# Mutating a minibinder against guanylate kinase

The target is guanylate kinase from Fusobacterium necrophorum, possibly just one domain of it: MGKSATGKSTIINYITKRNSDFFSVKSYSDRPIRENDPNDINTHIFVDKKFKKKNVLSIYEDKTNNYENWITDDCFHEEKINLFAIDSISFIDFYTKYNKRYEIIGVYLYLDEKEREQRFKKRSSLPFSSEEHLSHKHLDDNKTPYIMINITNKDISACVESFDQISFVHFRK

The starting design is a 73-residue minibinder: MRKVVVAIIAADSRPPPTEEEKAELARRNDEYIRRAKDDASDEHARRFAELFEAMARRDPDVELFGNLPPRDQ

Structure prediction before any mutation:
């Protein structure tokens, strides 16, 4: 959900492929599915623009491309640890409203600016702007605690190991 | 039990913390963890602090943020 410049779907897919304690959340979207993105079906539930939204927990609007992405409670697995890709503004709203209803753990994936710029350019023809992608500033300004993982020099296997601790802590109750 | 949601947030170009910022972060994180463990009415904060400690023990690239003042930039 929200802008994607970091390969979040790639990391989520790798985690869930190798660790069955995790579930990859799909968000609703009323945009057309993209033929050149094989991850769209794995990350979204595509609906018609006439679809009636009910009990929306978090919503992202892309006014430029005229679509919305949103989640409802049914998007979350009952027993597994839900991995949910979200932008910082939507996360702050979701955390503020629902941190009593859900156990919400913010994880911010830090990627060096040059690496992030390279990844963004591969996925978009739009100009890259570091100010428009400063997700951590939103979190810091709103004093929303989050766990930062610096992934700049990690291969994907190392990223998954960092997430394994979430599984260990959660299931040892 | 509440459903568990790990919200994975976009990476950006946060500059590495300076040595002074690291020291201040460590102090604030110690205080945050202490308060979270002492507050019996806030199980979420306690569990979050516990998770952070477990992750940081194994991975030096893991930091706790959100308590630092914004940088002057």
């Amino acid at each position: 959900m929200g802008k994607s410049a970091t390969g979040k779907s790639t990391i989520i897919n790798y985690i869930t492929k190798r660790n069955s304690d995790f579930f990859s959340v799909k968000s609703y979207s009323d945009r057309p599915i993209r033929e050149n993105d094989p991850n769209d079906i794995n990350t979204h539930i595509f609906v018609d623009k006439k679809f009636k939204k009910k009990n929306v927990l978090s919503i992202y609007e892309d006014k430029t491309n005229n679509y919305e992405n949103w989640i409802t409670d049914d998007c979350f697995h009952e027993e597994k640890i839900n991995l949910f890709a979200i932008d910082s503004i939507s996360f702050i709203d979701f955390y503020t409203k629902y941190n009593k209803r859900y156990e919400i753990i913010g994880v911010y994936l830090y990627l060096d600016e040059k690496e992030r710029e390279q990844r963004f350019k591969k996925r978009s023809s739009l100009p890259f702007s570091s100010e428009e992608h400063l997700s951590h500033k939103h979190l810091d300004d709103n004093k929303t605690p989050y766990i930062m993982i610096n992934i700049t020099n990690k291969d994907i296997s190392a990223c998954v190991e960092s997430f394994d601790q979430i599984s260990f802590v959660h299931f040892r109750k | 039990m509440r459903k568990v949601v790990v919200a994975i947030i976009a990476a950006d170009s946060r500059p590495p913390p300076t040595e002074e910022e690291k020291a201040e972060l460590a102090r604030r994180n110690d205080e945050y963890i202490r308060r979270a463990k002492d507050d019996a009415s806030d199980e979420h904060a306690r569990r979050f602090a516990e998770l952070f400690e477990a992750m940081a023990r194994r991975d030096p690239d893991v930091e706790l943020f959100g308590n630092l003042p914004p940088r002057d930039q």

In the starting model, the binder's first strand lies between two target segments, pairing its backbone with Asn82 to Ile86 on one side and Glu103 to Leu109 on the other. Its second strand pairs with target Tyr146 and Met148, and its second helix covers a hydrophobic surface around target Ile105 and Ile147.

Every structure and binding effect here is computed, not measured. Each mutant is made from the parent, the best design so far, and compared with it.

## A10S

Binder Ala10, just past the first strand, only grazes target residues such as Thr6, Lys8 and Ile86. With A10S, predicted affinity stays about level, and the parent is kept. The serine hydrogen-bonds to target Lys8, but binder Ile9 and Asp12 lose hydrogen bonds to the target's backbone, which may cancel the gain.

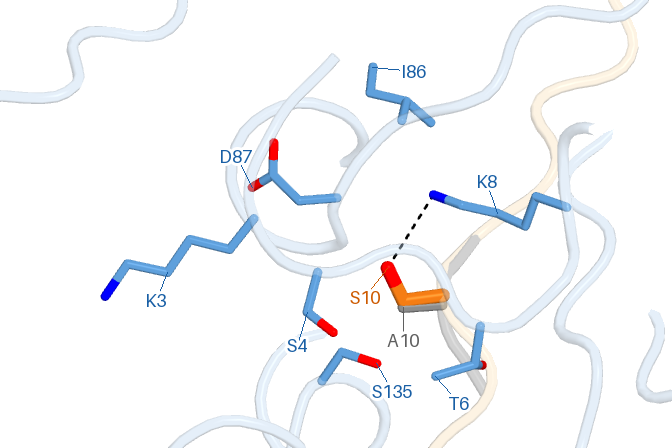
A10S near target Thr6, Lys8 and Ile86, with the old side chain gray, the new one orange and target residues blue. Dashes in these pictures mark polar contacts in a single prediction; the text follows the consensus of the predictions, so the two can differ.

## L64N

Binder Leu64, in the second strand, makes only glancing contact with target Tyr146. Of the parent and L64N, the parent is predicted to bind better. Asparagine finds no steady partner on the target. Since there was little contact to lose, leucine may matter mainly in supporting the binder's own fold.

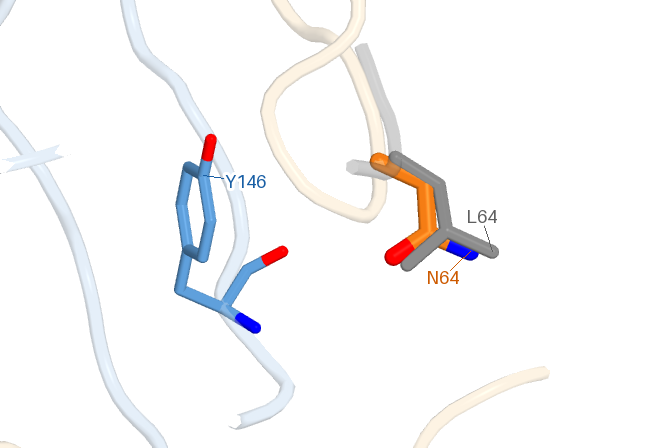
L64N beside target Tyr146.

## E63Y

Binder Glu63, also in the second strand, pairs its backbone with target Met148 and lies against that residue. Set against the parent, E63Y shows superior predicted binding and becomes the new parent.

Tyr63 keeps the same contacts, while binder Arg14 gains a hydrogen bond to target Tyr146. An aromatic ring plausibly suits methionine better than a carboxylate does, and tyrosine favors strands, though the contacts alone do not settle the cause.

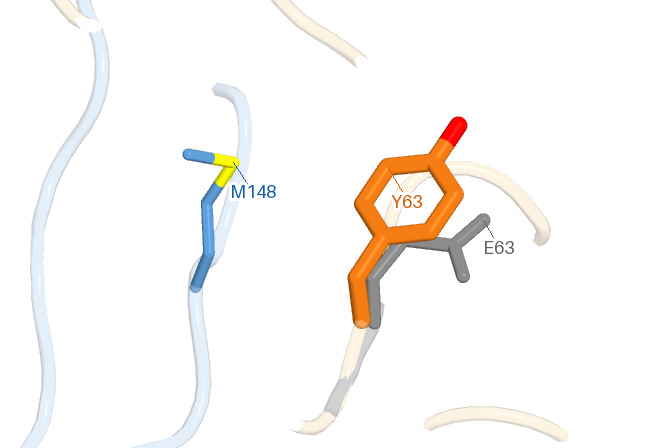
E63Y beside target Met148.

## S13A

Binder Ser13, in the loop after the first strand, brushes target residues including Tyr110, Glu113 and Arg116. Predicted affinity goes down with S13A. Alanine rests against target Glu113, while binder Ala10 loses touch with target Lys8. The hydroxyl may help shape the loop or suit these polar surroundings, but the contacts give no clear explanation.

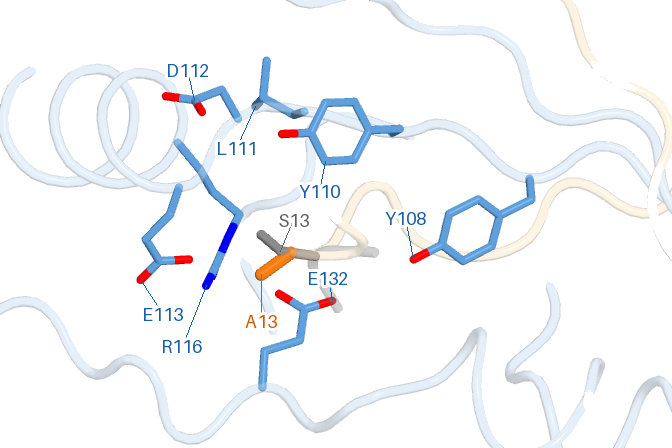
S13A near target Tyr108, Tyr110, Glu113 and Arg116.

## D59Y

Binder Asp59, in the loop after the second helix, forms a salt bridge with target Lys154. Between the parent and D59Y, the model favors the parent. Tyrosine lies against target Ala158 and Ser162, and binder Asp61 picks up a salt bridge to Lys154. These apparently do not make up for losing the acid at position 59.

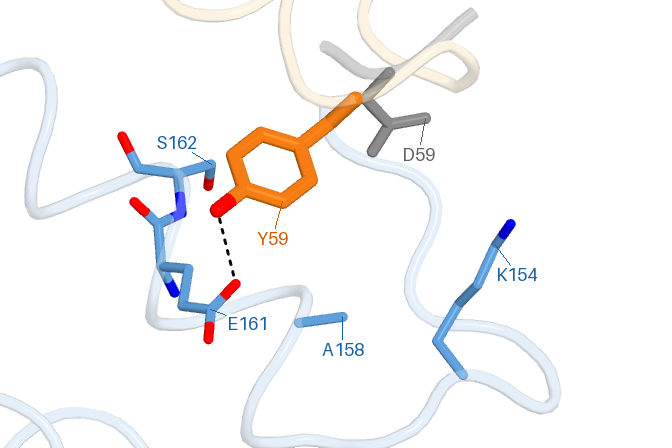
D59Y near target Lys154, Ala158 and Ser162.

## V4A

Binder Val4, in the first strand, hydrogen-bonds through its backbone to target Asn82 and contacts target Glu103 and His170. Compared with the parent, V4A has inferior predicted binding.

Alanine keeps the backbone bonds and touches target Ile81 and His170, but no longer Glu103. Binder Val6 and Ile8 also lose some packing. Valine's branched side chain favors a strand, so it probably helps seat the whole segment.

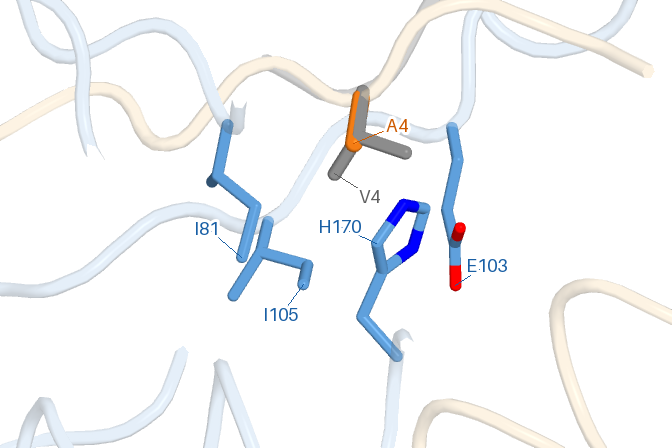
V4A among target Ile81, Glu103, Ile105 and His170.

## R47H

Binder Arg47, on the second helix, makes a salt bridge with target Glu103 and a hydrogen bond to target His170. R47H lowers predicted affinity. Histidine still touches Glu103 but forms neither bond. Shorter and mostly uncharged, it seems a poor substitute for arginine, even though binder Arg2 now pairs with the glutamate.

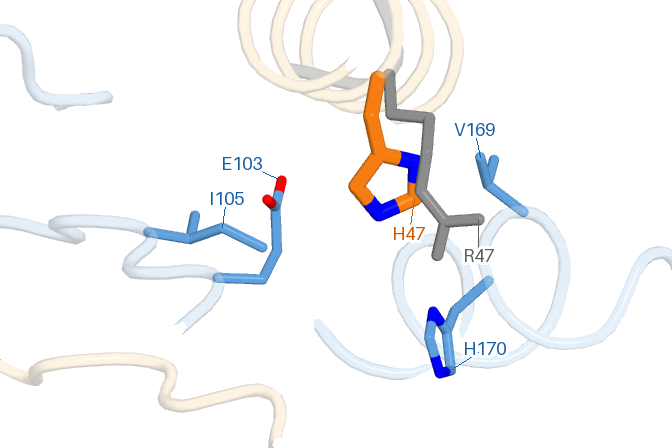
R47H near target Glu103 and His170.

## H44N

Binder His44, earlier on the same helix, contacts target Glu103 and hydrogen-bonds to the backbone of target Ile104. Of the two designs, H44N is the better predicted binder, so it replaces the parent and carries E63Y with it.

Asn44 stays against Glu103 but bonds to the backbone of target Asn99 and Tyr102, taking over from binder Arg2. A compact amide, able to both donate and accept hydrogen bonds, probably fits this exposed backbone better than the ring does.

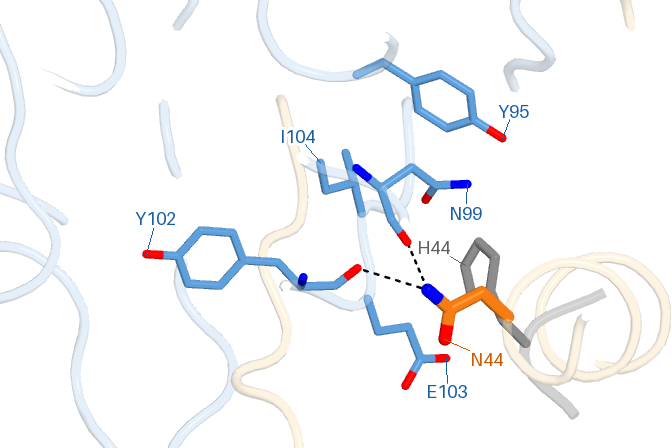
H44N near target Asn99, Tyr102, Glu103 and Ile104.

## K3H

Binder Lys3, just before the first strand, forms salt bridges with target Asp73 and Glu78 and lies along target Phe76 and Tyr102. Set beside the parent, K3H is predicted to bind more weakly. Histidine keeps the aromatic contacts and hydrogen-bonds to Asp73 and the backbone of target His77, but both salt bridges disappear. This acidic patch appears to need a full positive charge.

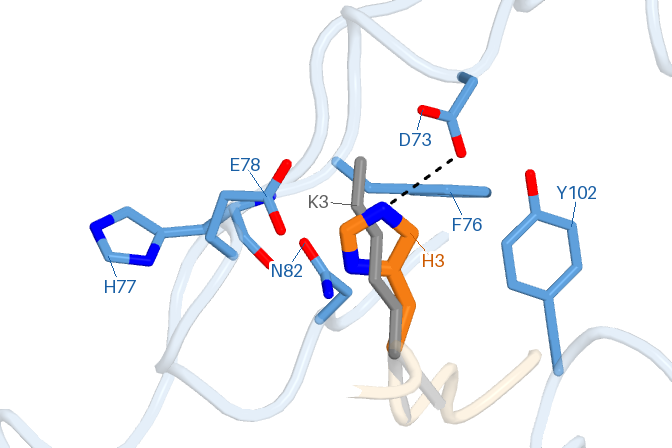
K3H among target Asp73, Phe76, Glu78 and Tyr102.

## M55I

Binder Met55, late in the second helix, reaches target Ile147, Ile149 and Ser162. Predicted affinity falls with M55I. Of those partners, isoleucine keeps only Ser162. It is hydrophobic too, but shorter and branched near the backbone, so it likely lacks the reach and flexibility to meet the target's isoleucines.

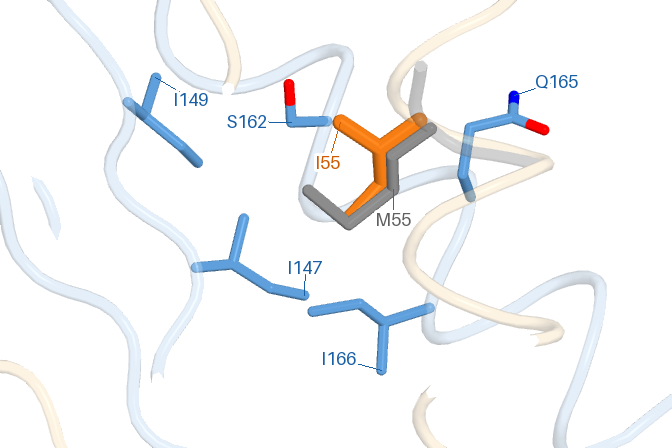
M55I near target Ile147, Ile149 and Ser162.

## A7H

Binder Ala7, midway along the first strand, pairs its backbone with target Ile105 and Val107 and touches target Phe91. Neither A7H nor the parent is clearly the better predicted binder, so the parent stays.

Histidine keeps these interactions and also reaches target Phe84, Ile86 and Phe94, while binder Val5 loses contact with Phe84. There seems to be room for a ring, but burying a polar one among hydrophobic residues may cost as much as it earns.

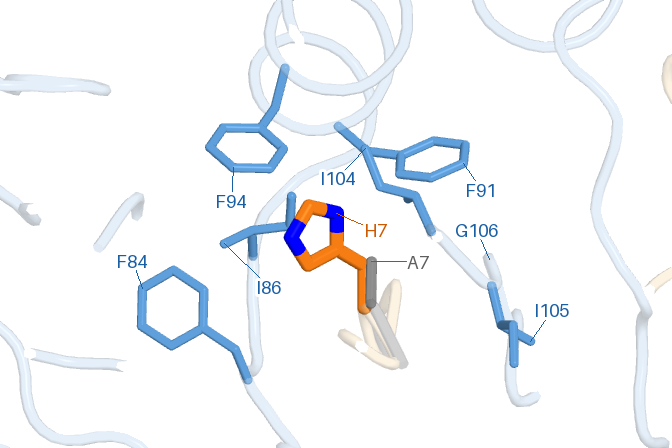
A7H among target Phe84, Ile86, Phe91 and Phe94.

## L64A

Binder Leu64, in the second strand, still only skims target Tyr146. Against the parent, L64A shows far inferior predicted binding. Alanine skims Tyr146 just as lightly, so direct contact does not explain the drop, although binder Asn44 loses some of its hold on the target. Together with L64N, this suggests that a large hydrophobic residue here supports the fold that presents the interface.

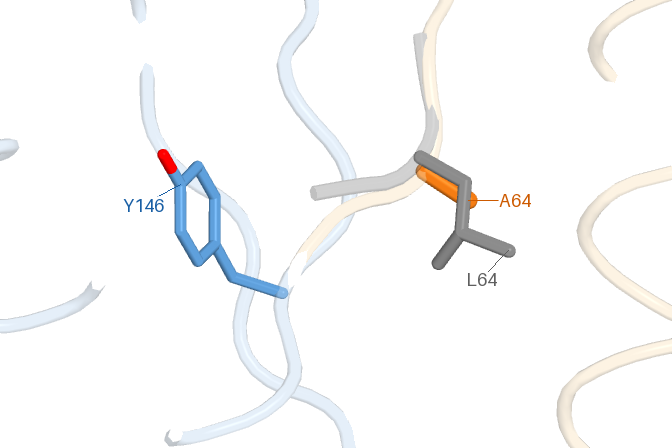
L64A beside target Tyr146.

## V4N

Binder Val4 sits in the first strand, bonded to target Asn82 and touching target Glu103 and His170. With V4N, predicted affinity drops sharply. Like alanine, asparagine keeps the backbone bonds and loses the Glu103 contact. It also favors strands poorly and brings a polar amide into a partly hydrophobic spot, which may explain the larger penalty.

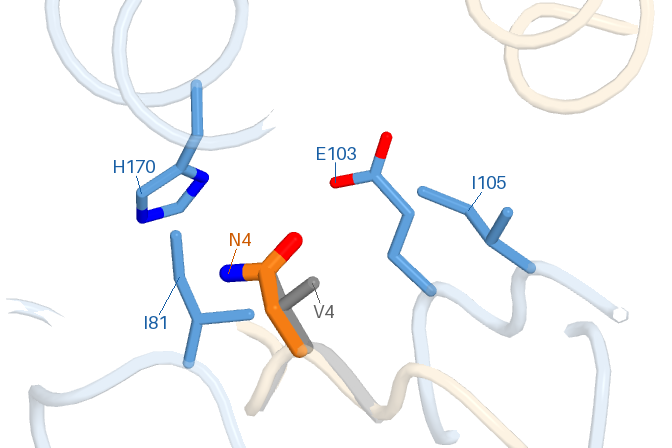
V4N among target Ile81, Glu103, Ile105 and His170.

## F52I

Binder Phe52, on the second helix, rests against target Ile147. Of the parent and F52I, the parent is by far the better predicted binder. Isoleucine still touches Ile147, but binder Phe48, a turn away, loses target Pro145 and Tyr146. The ring at position 52 may brace its neighbor and position the helix, so a mutation can keep its own contact and still disturb others.

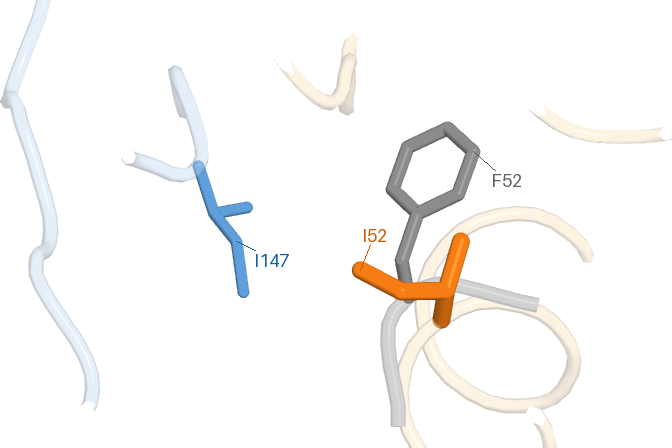
F52I beside target Ile147.

## I9F

Binder Ile9 ends the first strand, pairing its backbone with target Val107 and Leu109 and contacting target Ser88, Phe91, Tyr108 and Leu139. Set against the parent, I9F has superior predicted binding and takes its place, keeping E63Y and H44N.

Phenylalanine preserves those contacts and adds target Asp87, Gly106, Val107 and Tyr146 to its packing partners. Nearby, binder Asp12 gains a hydrogen bond to target Ser88. The larger ring probably fills this aromatic-lined pocket more completely.

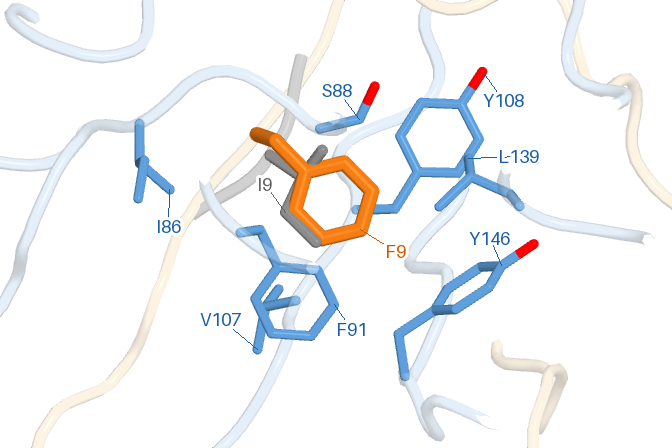
I9F among target Ser88, Phe91, Tyr108, Leu139 and Tyr146.

## F65P

Binder Phe65, in the second strand, pairs its backbone with target Tyr146 and lies against both Tyr146 and Met148. Predicted affinity falls steeply with F65P. Proline still touches both residues, but the backbone hydrogen bond is gone. Proline has no amide hydrogen to donate, which likely disrupts the strand pairing on top of removing the aromatic ring.

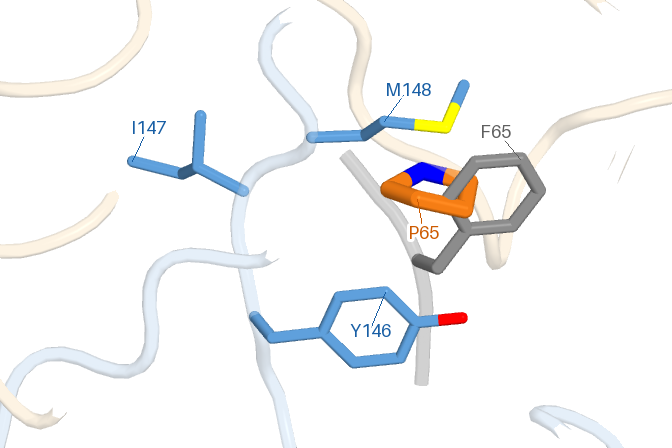
F65P near target Tyr146, Ile147 and Met148.

## F65A

The same binder residue, Phe65, with its backbone bond to target Tyr146 and its contacts with Tyr146 and Met148, now becomes alanine. Of the parent and F65A, the parent is predicted to bind better, though by less than against F65P. Alanine keeps the backbone bond but loses target Met148. The two mutants together suggest that both the ring and the backbone pairing contribute.

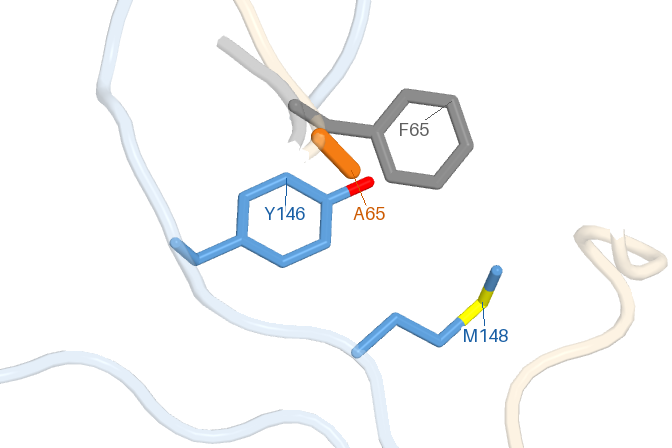
F65A near target Tyr146 and Met148.

## The resulting design

The best design is I9F/H44N/E63Y, which is predicted to bind far better than the starting design and has a confidently modelled interface.

Its sequence is: MRKVVVAIFAADSRPPPTEEEKAELARRNDEYIRRAKDDASDENARRFAELFEAMARRDPDVYLFGNLPPRDQ

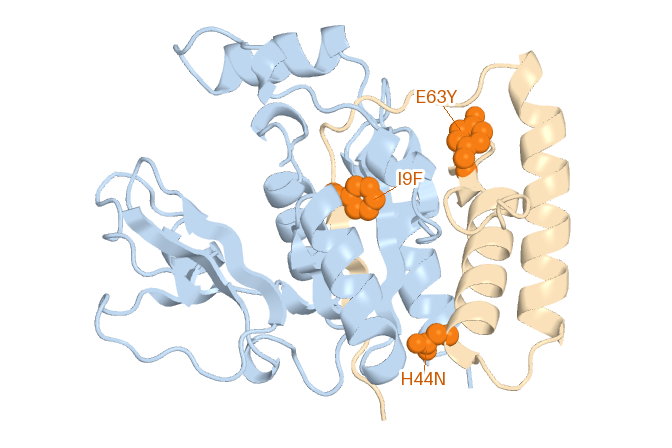
The whole final complex, with the target pale blue, the binder pale orange and the side chains of I9F/H44N/E63Y as orange spheres.

## What this target wants from a binder

The predictions favor a binder that pairs strands with the target and backs them with well-fitted hydrophobic side chains. In the first strand, that means a branched valine at binder position 4 and phenylalanine at 9, in the pocket by target Phe91 and Tyr108. In the second, it means aromatic residues at 63 and 65 beside target Met148 and Tyr146, with leucine between them. On the helix, Phe52 and the long, flexible Met55 are favored over target Ile147.

Around this core, the predictions favor matched charges: binder Lys3 for target Asp73 and Glu78, Arg47 for Glu103, and Asp59 for Lys154. Asparagine at binder position 44 suits the backbone of target Asn99 and Tyr102, and serine is preferred to alanine at 13. Histidine at 7 and serine at 10 are tolerated but bring no clear gain.

The changes to avoid, by these predictions, are proline in the paired second strand, alanine at 65, small or polar residues at 4 and 64, isoleucine at 52 or 55, and trading a salt bridge for an uncharged ring. Binder Leu64 shows that even a residue that hardly meets the target can be costly to change.